# Fitting a minibinder to a helical face of a DUF892 family protein

The site on this DUF892 family protein from Bacteroidota posed a mixed chemical problem. Its helices and an adjoining loop offered hydrophobic side chains to bury, but among them lay asparagines, lysines and acidic residues, which are costly to cover without a polar partner. An 88-residue minibinder had to accommodate both. Nothing was measured in the lab: the structures were predicted, and every effect was judged by computation.

Target sequence: METRAPGYLFQMTKTENVDKQGLFNKELSNLYAIAKQTNHYFNGSDIYFLSEGVQQMLMDYLKLICQTEEMASEALDQMDVNPTNTKDSIVEEITENLRQIADKDLDEPVKALSYQMSINRLMGYHLANMENIALLAKDQKGLQPLLALRKDLSGYKEQLFA

Starting binder: SSEEDKAEYERLLAIVAERVEKKSKENPKIAFAHKRMLLILAMWHEKMQNGVPVSRSGVDDDILLDFLREYLDDDDAEEMFDIIVRAR

This is the structural model for those sequences.
């Protein structure tokens, strides 16, 4: 009987509350997996073909990814949810695509553009998953720092092709 | 002590940062990956300064130790790694 966040104010049936909590746990575990898999991909990535400006934006995004992984992990731990076996297949495909683009013998402006388009998809997917968390649990004060990252993420996404 | 660890971490971080910058100019292909490791080390320094546990997130310990040994002698690399582990 592990503790749950007490004081939920929604008028829901006991079954509805449990189902929504289960969905929230799943969505938060998936956000953790997105961040963890993205971090793992970038541990050895060679992106010299991107402009200095794009490399700096990616550095800022990866800081946000580390924050996402941390905050999601902390929240899941407080809820006694172990996300270790959760994997996100969409991020897996996006990061595999990033790796393939980096390895191809392409004209460098085309390679850079293609890579940035895949990063744009990754950021959009990440943002959409944060929106799902917000939809399910916007009243949880412990998550507000995590959800606040959405503004920064949107900004980085807007800067990607500037 | 915690204060001694923070001071030593800051000293070693400054050395690593200087050497990463120099090597990045010589070999642009490693620049992003190694600057990313620097970013992670700097985020952990900020947590130490704020009395917050350092996260395991971002990088595996074997990758971290290999990175530290590239830029520090064995004694300093092991010291910095031990400080990180104590701060978790």
């Amino acid at each position: 009987m592990e503790t749950r966040a007490p004081g939920y104010l929604f008028q829901m049936t006991k079954t509805e509350n449990v189902d929504k909590q289960g969905l929230f746990n799943k969505e938060l575990s998936n956000l953790y997996a997105i961040a963890k898999q993205t971090n793992h991909y970038f541990n050895g990535s060679d992106i010299y073909f991107l402009s200095e400006g794009v490399q700096q934006m990616l550095m800022d995004y990866l800081k946000l990814i580390c924050q996402t992984e941390e905050m999601a992990s902390e929240a899941l731990d407080q809820m006694d949810v172990n996300p270790t076996n959760t994997k996100d297949s969409i991020v897996e495909e996006i990061t595999e695509n990033l790796r393939q683009i980096a390895d191809k013998d392409l004209d460098e402006p085309v390679k850079a553009l293609s890579y940035q388009m895949s990063i744009n998809r990754l950021m959009g997917y990440h943002l959409a998953n944060m929106e799902n968390i917000a939809l399910l649990a916007k009243d949880q004060k412990g998550l507000q720092p995590l959800l606040a990252l959405r503004k920064d993420l949107s900004g980085y996404k807007e800067q990607l092709f500037a | 002590s915690s204060e001694e660890d923070k001071a030593e971490y800051e000293r070693l971080l400054a050395i690593v940062a200087e050497r990463v910058e120099k090597k990045s100019k010589e070999n642009p292909k490693i620049a992003f990956a190694h600057k990313r490791m620097l970013l992670i080390l700097a985020m952990w320094h900020e947590k130490m300064q704020n009395g917050v546990p350092v996260s395991r997130s971002g990088v595996d310990d074997d990758i971290l130790l290999d990175f530290l040994r590239e830029y520090l002698d064995d004694d300093d690399a092991e010291e910095m790694f031990d400080i990180i582990v104590r701060a978790r």

The binder lay mainly along its second helix. Its F32 sat among the target's I47, Q55, L58, M59 and L62, its R36 hydrogen-bonded to the target's N39 and N43, and its K47 formed a salt bridge with the target's E70. Each step was compared with the parent, the best design up to that point. Substitutions always refer to the binder.

## Step 1: S57A

S57A ranked higher than the starting design. In the loop after helix 2, serine had rested against the target's E69. Alanine touched both E69 and E70, and the binder's I40 came into contact with the target's C66. The serine had made no hydrogen bond to the target, so losing its hydroxyl probably cost little and allowed a closer fit. A57 was carried forward.

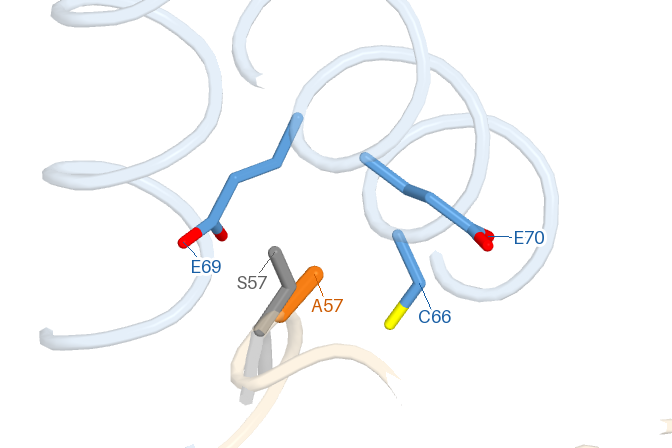
S57A near the target's C66, E69 and E70, with the old side chain in gray, the new one in orange and target residues in blue. Only one of the repeated predictions is pictured each time, with dashes for its possible hydrogen bonds; some don't hold up in repeat predictions, and the text doesn't count them.

## Step 2: K29E and I63L

Together, K29E and I63L were predicted to be harmless, and the parent stayed. K29 in helix 2 had leaned on the target's Y48, whereas glutamate only grazed D46 and Y48. In helix 3, leucine met the target's N43 as isoleucine had. Tolerance of a charge reversal suggested that position 29 was peripheral.

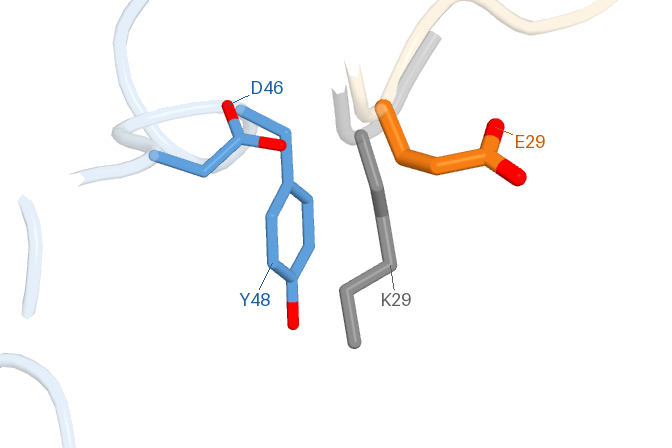
K29E beside the target's D46 and Y48.

## Step 3: R36H

R36H ranked lower and was dropped. Histidine kept hydrogen bonds to the target's N39 and N43, stayed against F42 and M59, and reached L62. Further along helix 2, however, the binder's L39, I40 and M43 lost contact with the target's M59, C66 and K63, respectively. In this parent, those losses may have outweighed the local gains, which included a salt bridge from the binder's K47 to the target's E74.

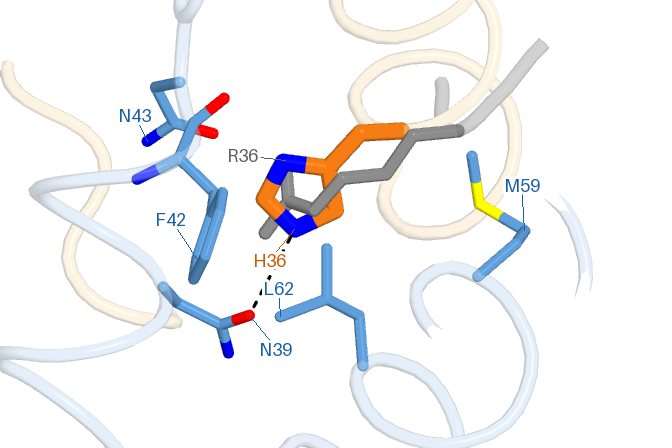
R36H among the target's N39, F42, N43, M59 and L62.

## Step 4: I30T and D74E

The pairing of I30T and D74E was predicted to be helpful, and both entered the parent. Neither position 30 in helix 2 nor position 74 in helix 4 touched the target consistently, before or after. The contacts therefore did not explain the gain, and neither substitution could be credited alone.

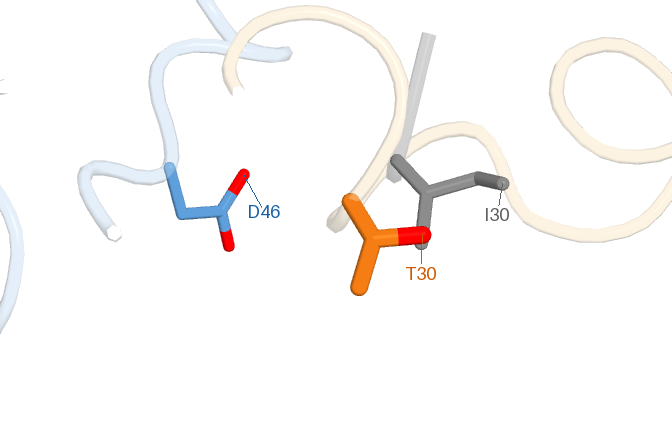
I30T with the target's D46.

## Step 5: R36F and I63S

With R36F and I63S, the design ranked lower and was set aside. Phenylalanine lay across the target's N39, F42, N43, M59, L62 and C66, but could not replace arginine's hydrogen bonds to the asparagines. Serine at 63 lost touch with the target's N43, and the binder's A57 left the target's E69 and E70. Covering amides without a side-chain partner was a plausible cost, though the substitutions were not separated.

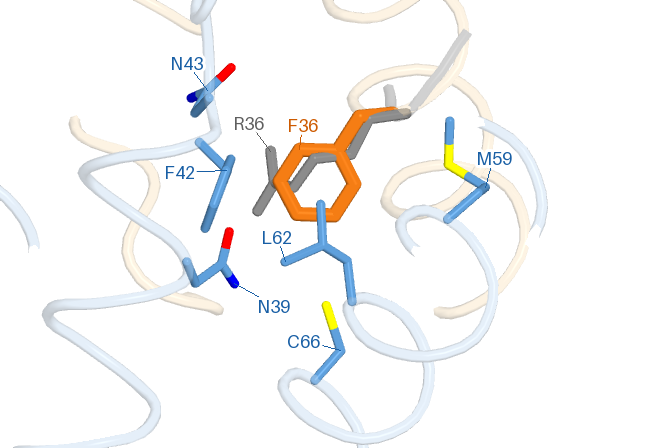
R36F against the target's N39, F42, N43, M59, L62 and C66.

## Step 6: R36H and M37I

Combining R36H with M37I gave a design that ranked higher and became the parent. Histidine again bonded to the target's N39 and N43 and lay against F42, M59 and L62, now also bonding to the F42 backbone. I37 only brushed the target's N43, which methionine had not steadily touched. The binder's S55 gained a hydrogen bond to the target's E70, and its G58 backbone gained one to N43.

Unlike in step 3, the hydrophobic contacts along helix 2 survived. Histidine's value thus seemed to depend on context, supplied by I37, the inherited T30 and E74, or some combination.

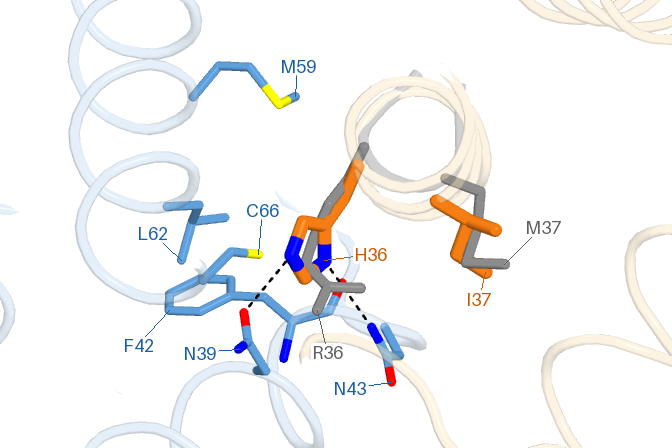
R36H and M37I near the target's N39, F42, N43, M59, L62 and C66.

## Step 7: M43V

M43V ranked far lower and was discarded. Methionine in helix 2 had spanned the target's K63 and C66, while valine touched C66 and E70 but missed K63. The binder's I40 also lost the target's C66. A long, flexible, nonpolar side chain can lie along a lysine's hydrocarbon stem, and the short, branched valine probably lacked that reach.

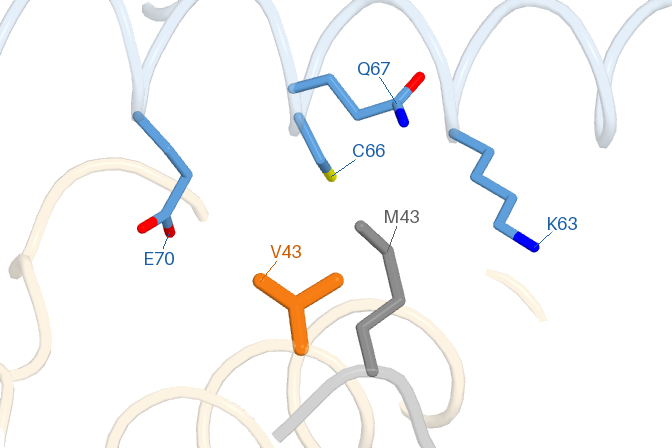
M43V near the target's K63, C66, Q67 and E70.

## Step 8: D66E

D66E left the ranking essentially unchanged and was not adopted. This helix 3 position had no lasting target contact with either acid, and the substitution preserved the charge.

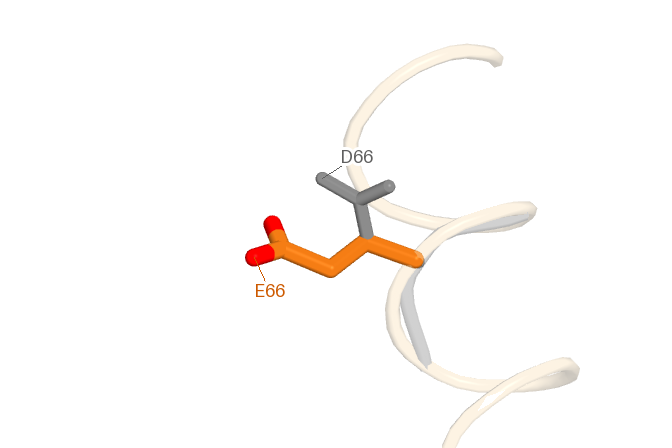
D66E, with no target residue close enough to draw.

## Step 9: K29H and V59H

K29H and V59H were predicted to be harmful as a pair, so neither was kept. Both added hydrogen bonds: H29 to the target's D46, and H59, in the loop, to the target's N43, which valine had simply touched. Meanwhile the binder's H36 lost its bond to the target's F42 backbone and its packing against N43, and the binder's D60 lost a salt bridge to the target's K36. The new bonds apparently did not repay that disturbance.

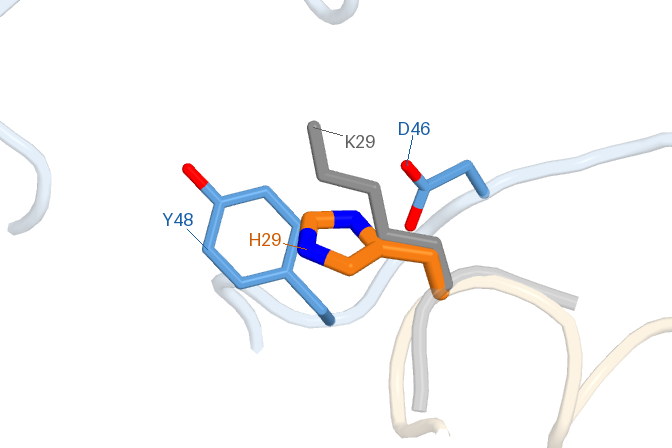
K29H beside the target's D46 and Y48.

## Step 10: E10Q and E78K

E10Q with E78K ranked about level with the parent, which was retained. These positions, in helices 1 and 4, stayed clear of the target. The binder's H36 lost its packing against the target's N43, so that contact alone seemed dispensable.

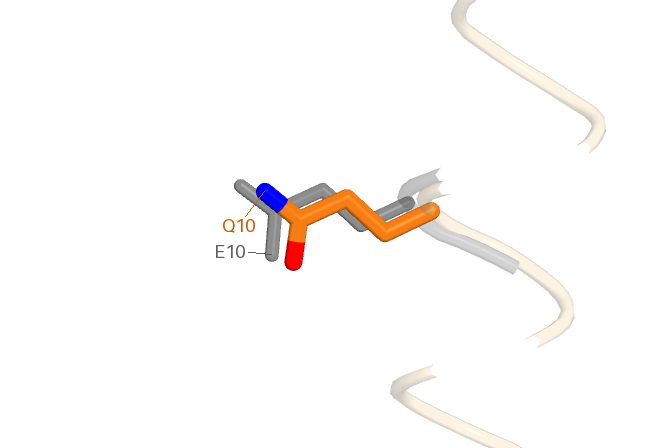
E10Q, with no target residue near enough to show.

## Step 11: K47Y and S55H

The design carrying K47Y and S55H ranked lower and went no further. Tyrosine in helix 2 replaced lysine's salt bridge to the target's E70 with a neutral hydrogen bond. Histidine in the loop still touched E70 but lost serine's bond to it. The carboxylate may have been better served by a positive charge and a small hydroxyl, although the binder's H36 also lost its bond to the target's F42 backbone.

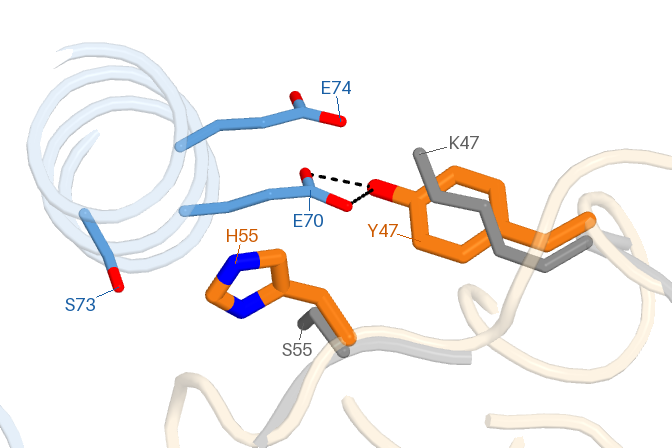
S55H and K47Y near the target's E70, S73 and E74.

## Step 12: K35P and M43E

K35P plus M43E was predicted to be very harmful and was rejected. Proline pressed against the target's M59, which lysine had only skimmed, but a proline within helix 2 removes a backbone hydrogen bond and tends to cause a kink. Glutamate formed a salt bridge with the target's K63 while giving up methionine's nonpolar contact with K63 and C66. Either could have been responsible, though the latter loss echoed M43V.

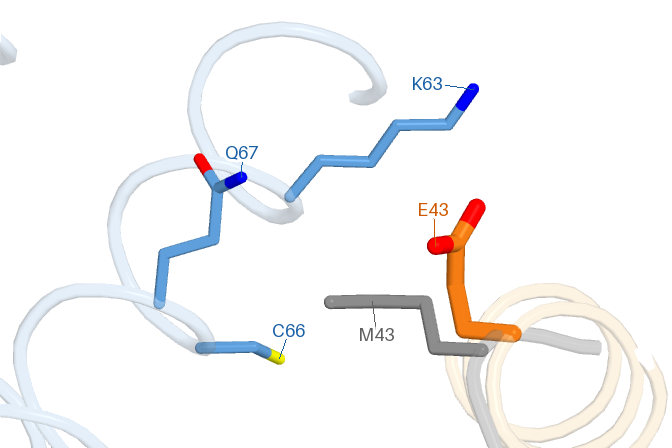
M43E near the target's K63, C66 and Q67.

## Step 13: E78K

On its own, E78K was predicted to be harmless, and the parent was unchanged. As in step 10, this helix 4 position stayed out of the interface with either charge.

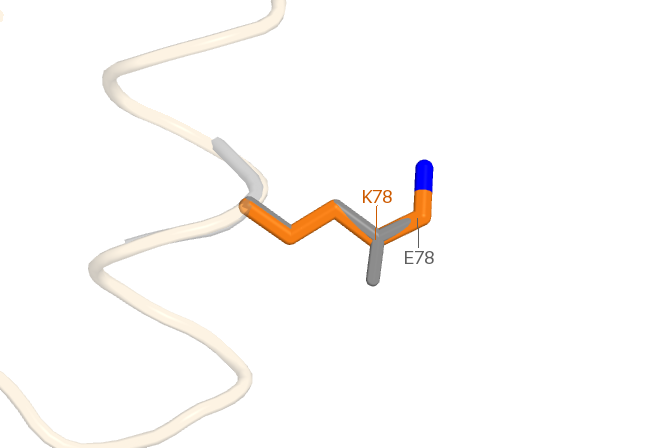
E78K, with no target residue in drawing range.

## Step 14: K47H and S55F

K47H and S55F together ranked lower and were not carried forward. Histidine hydrogen-bonded to the target's E70 in place of the salt bridge, and phenylalanine spread over C66, E69 and E70 without serine's hydrogen bond. The binder's A57 gained backbone bonds, but its L39, I40 and M43 each lost a hydrophobic contact. As in step 11, rings around the target's E70 seemed a poor exchange for lysine and serine.

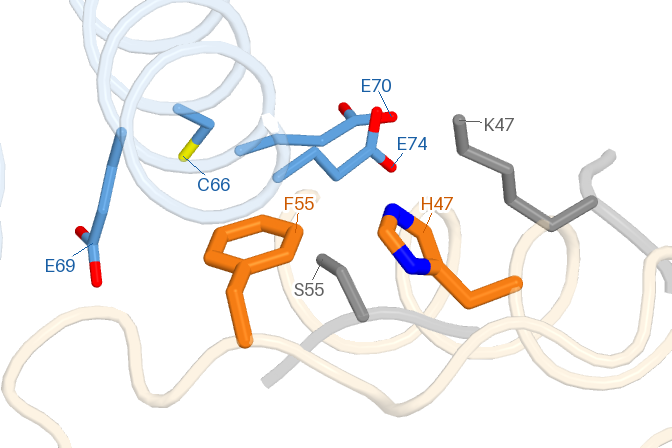
S55F and K47H near the target's C66, E69, E70 and E74.

## Step 15: G58R

G58R ranked far below the parent and was dropped. This loop glycine had bonded through its backbone to the target's N43 and E69. Arginine kept the N43 bond, engaged C66 and formed salt bridges with E69 and E70, but lost the backbone bond to E69. The binder's H36 also lost its bond to the target's F42 backbone, and the binder's I40 left the target's C66. Glycine's small size or backbone freedom probably let the loop sit close, and charge pairing did not compensate.

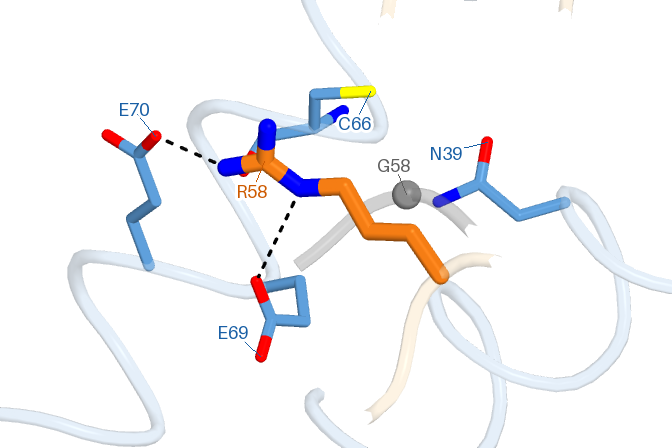
G58R near the target's N39, C66, E69 and E70.

## Step 16: H36N and G58S

H36N with G58S was predicted to be strongly harmful, and the parent stood. Asparagine preserved the hydrogen bonds to the target's N39 and N43 and the contact with L62, but lost F42 and M59. Serine kept glycine's backbone bonds, yet the binder's S55 came away from the target's E70. Hydrogen bonding at 36 without a broad packing surface may have been insufficient, though a side chain at 58 was also suspect.

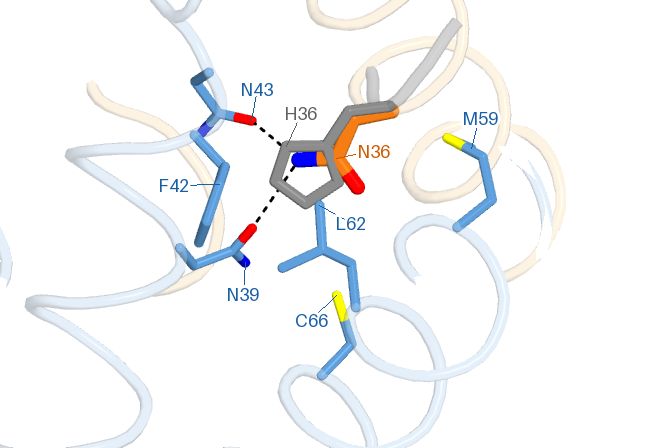
H36N among the target's N39, F42, N43, M59, L62 and C66.

## Step 17: F32Y and I63L

For F32Y with I63L, the ranking fell far lower, and both were discarded. Tyrosine in helix 2 stayed among the target's F42, I47, L58, M59 and L62, losing Q55 and bonding to the L58 backbone. L63 still touched the target's N43, but the binder's H36 and V59 no longer packed there. Because I63L had been tolerated in step 2, albeit in another setting, the likelier cause was a hydroxyl crowding a hydrophobic pocket.

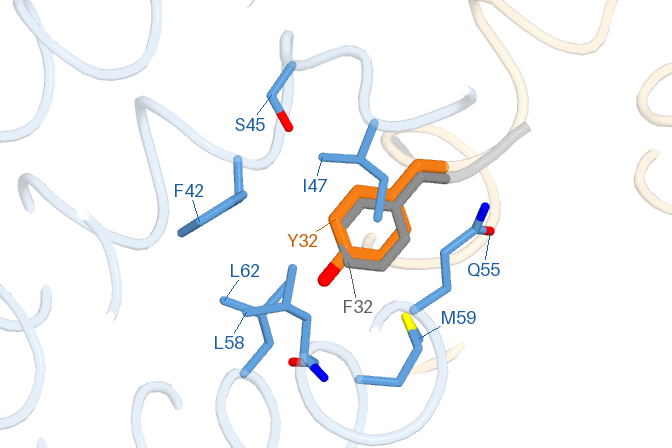
F32Y among the target's F42, I47, Q55, L58, M59 and L62.

## Step 18: H36S and G58V

H36S and G58V produced a design that ranked far lower and was not kept. Serine retained only a hydrogen bond to the target's N43, abandoning histidine's packing. Valine touched the target's E69 and E70, and the backbone bond to N43 shifted to N39. The binder's V59 and I63 both lost the target's N43. Shrinking 36 and enlarging 58 were again both plausible causes.

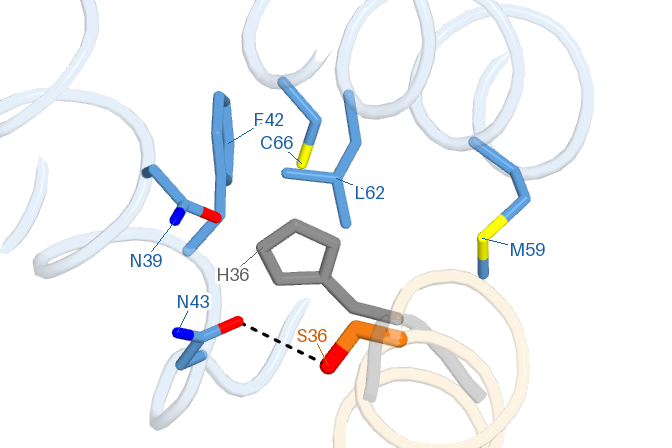
H36S among the target's N39, F42, N43, M59, L62 and C66.

## The final design

The best design came from step 6 and carried I30T, R36H, M37I, S57A and D74E. It ranked far higher than the start, with a confidently predicted interface.

Final binder: SSEEDKAEYERLLAIVAERVEKKSKENPKTAFAHKHILLILAMWHEKMQNGVPVSRAGVDDDILLDFLREYLDEDDAEEMFDIIVRAR

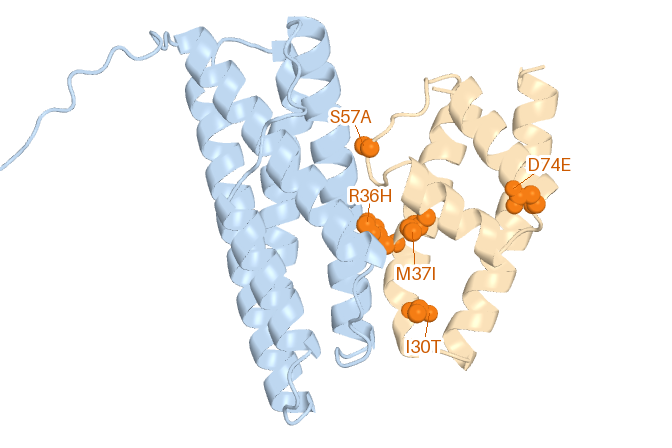
The final complex, with the target in pale blue, the binder in pale orange and side chains that differ from the start as orange spheres.

## What this target wants from a binder

The predictions favored a hydrophobic stripe along the binder's helix 2: phenylalanine at 32 in the pocket formed by the target's F42, I47, L58, M59 and L62, followed by L39, I40 and a long, nonpolar M43 covering the target's M59, K63 and C66. Binder position 36 did best with a side chain that both packed and hydrogen-bonded to the target's N39 and N43. Arginine did this, as did histidine, which was favored only in the design that also carried T30, I37 and E74.

Around the target's E69 and E70, the predictions favored a positive K47 and a loop of small residues, with S55 offering a hydroxyl, A57 a methyl and G58 its backbone. The binder's V59 and I63 flanked the target's N43, and its D60 paired with the target's K36.

The clearest things to avoid were valine at 43 and arginine at 58, each predicted to be very harmful alone. Paired substitutions also argued, less directly, against tyrosine at 32, proline at 35, a small or purely hydrophobic residue at 36, and rings at 47 and 55. Added hydrogen bonds and salt bridges were generally not favored when they came at the expense of the existing fit.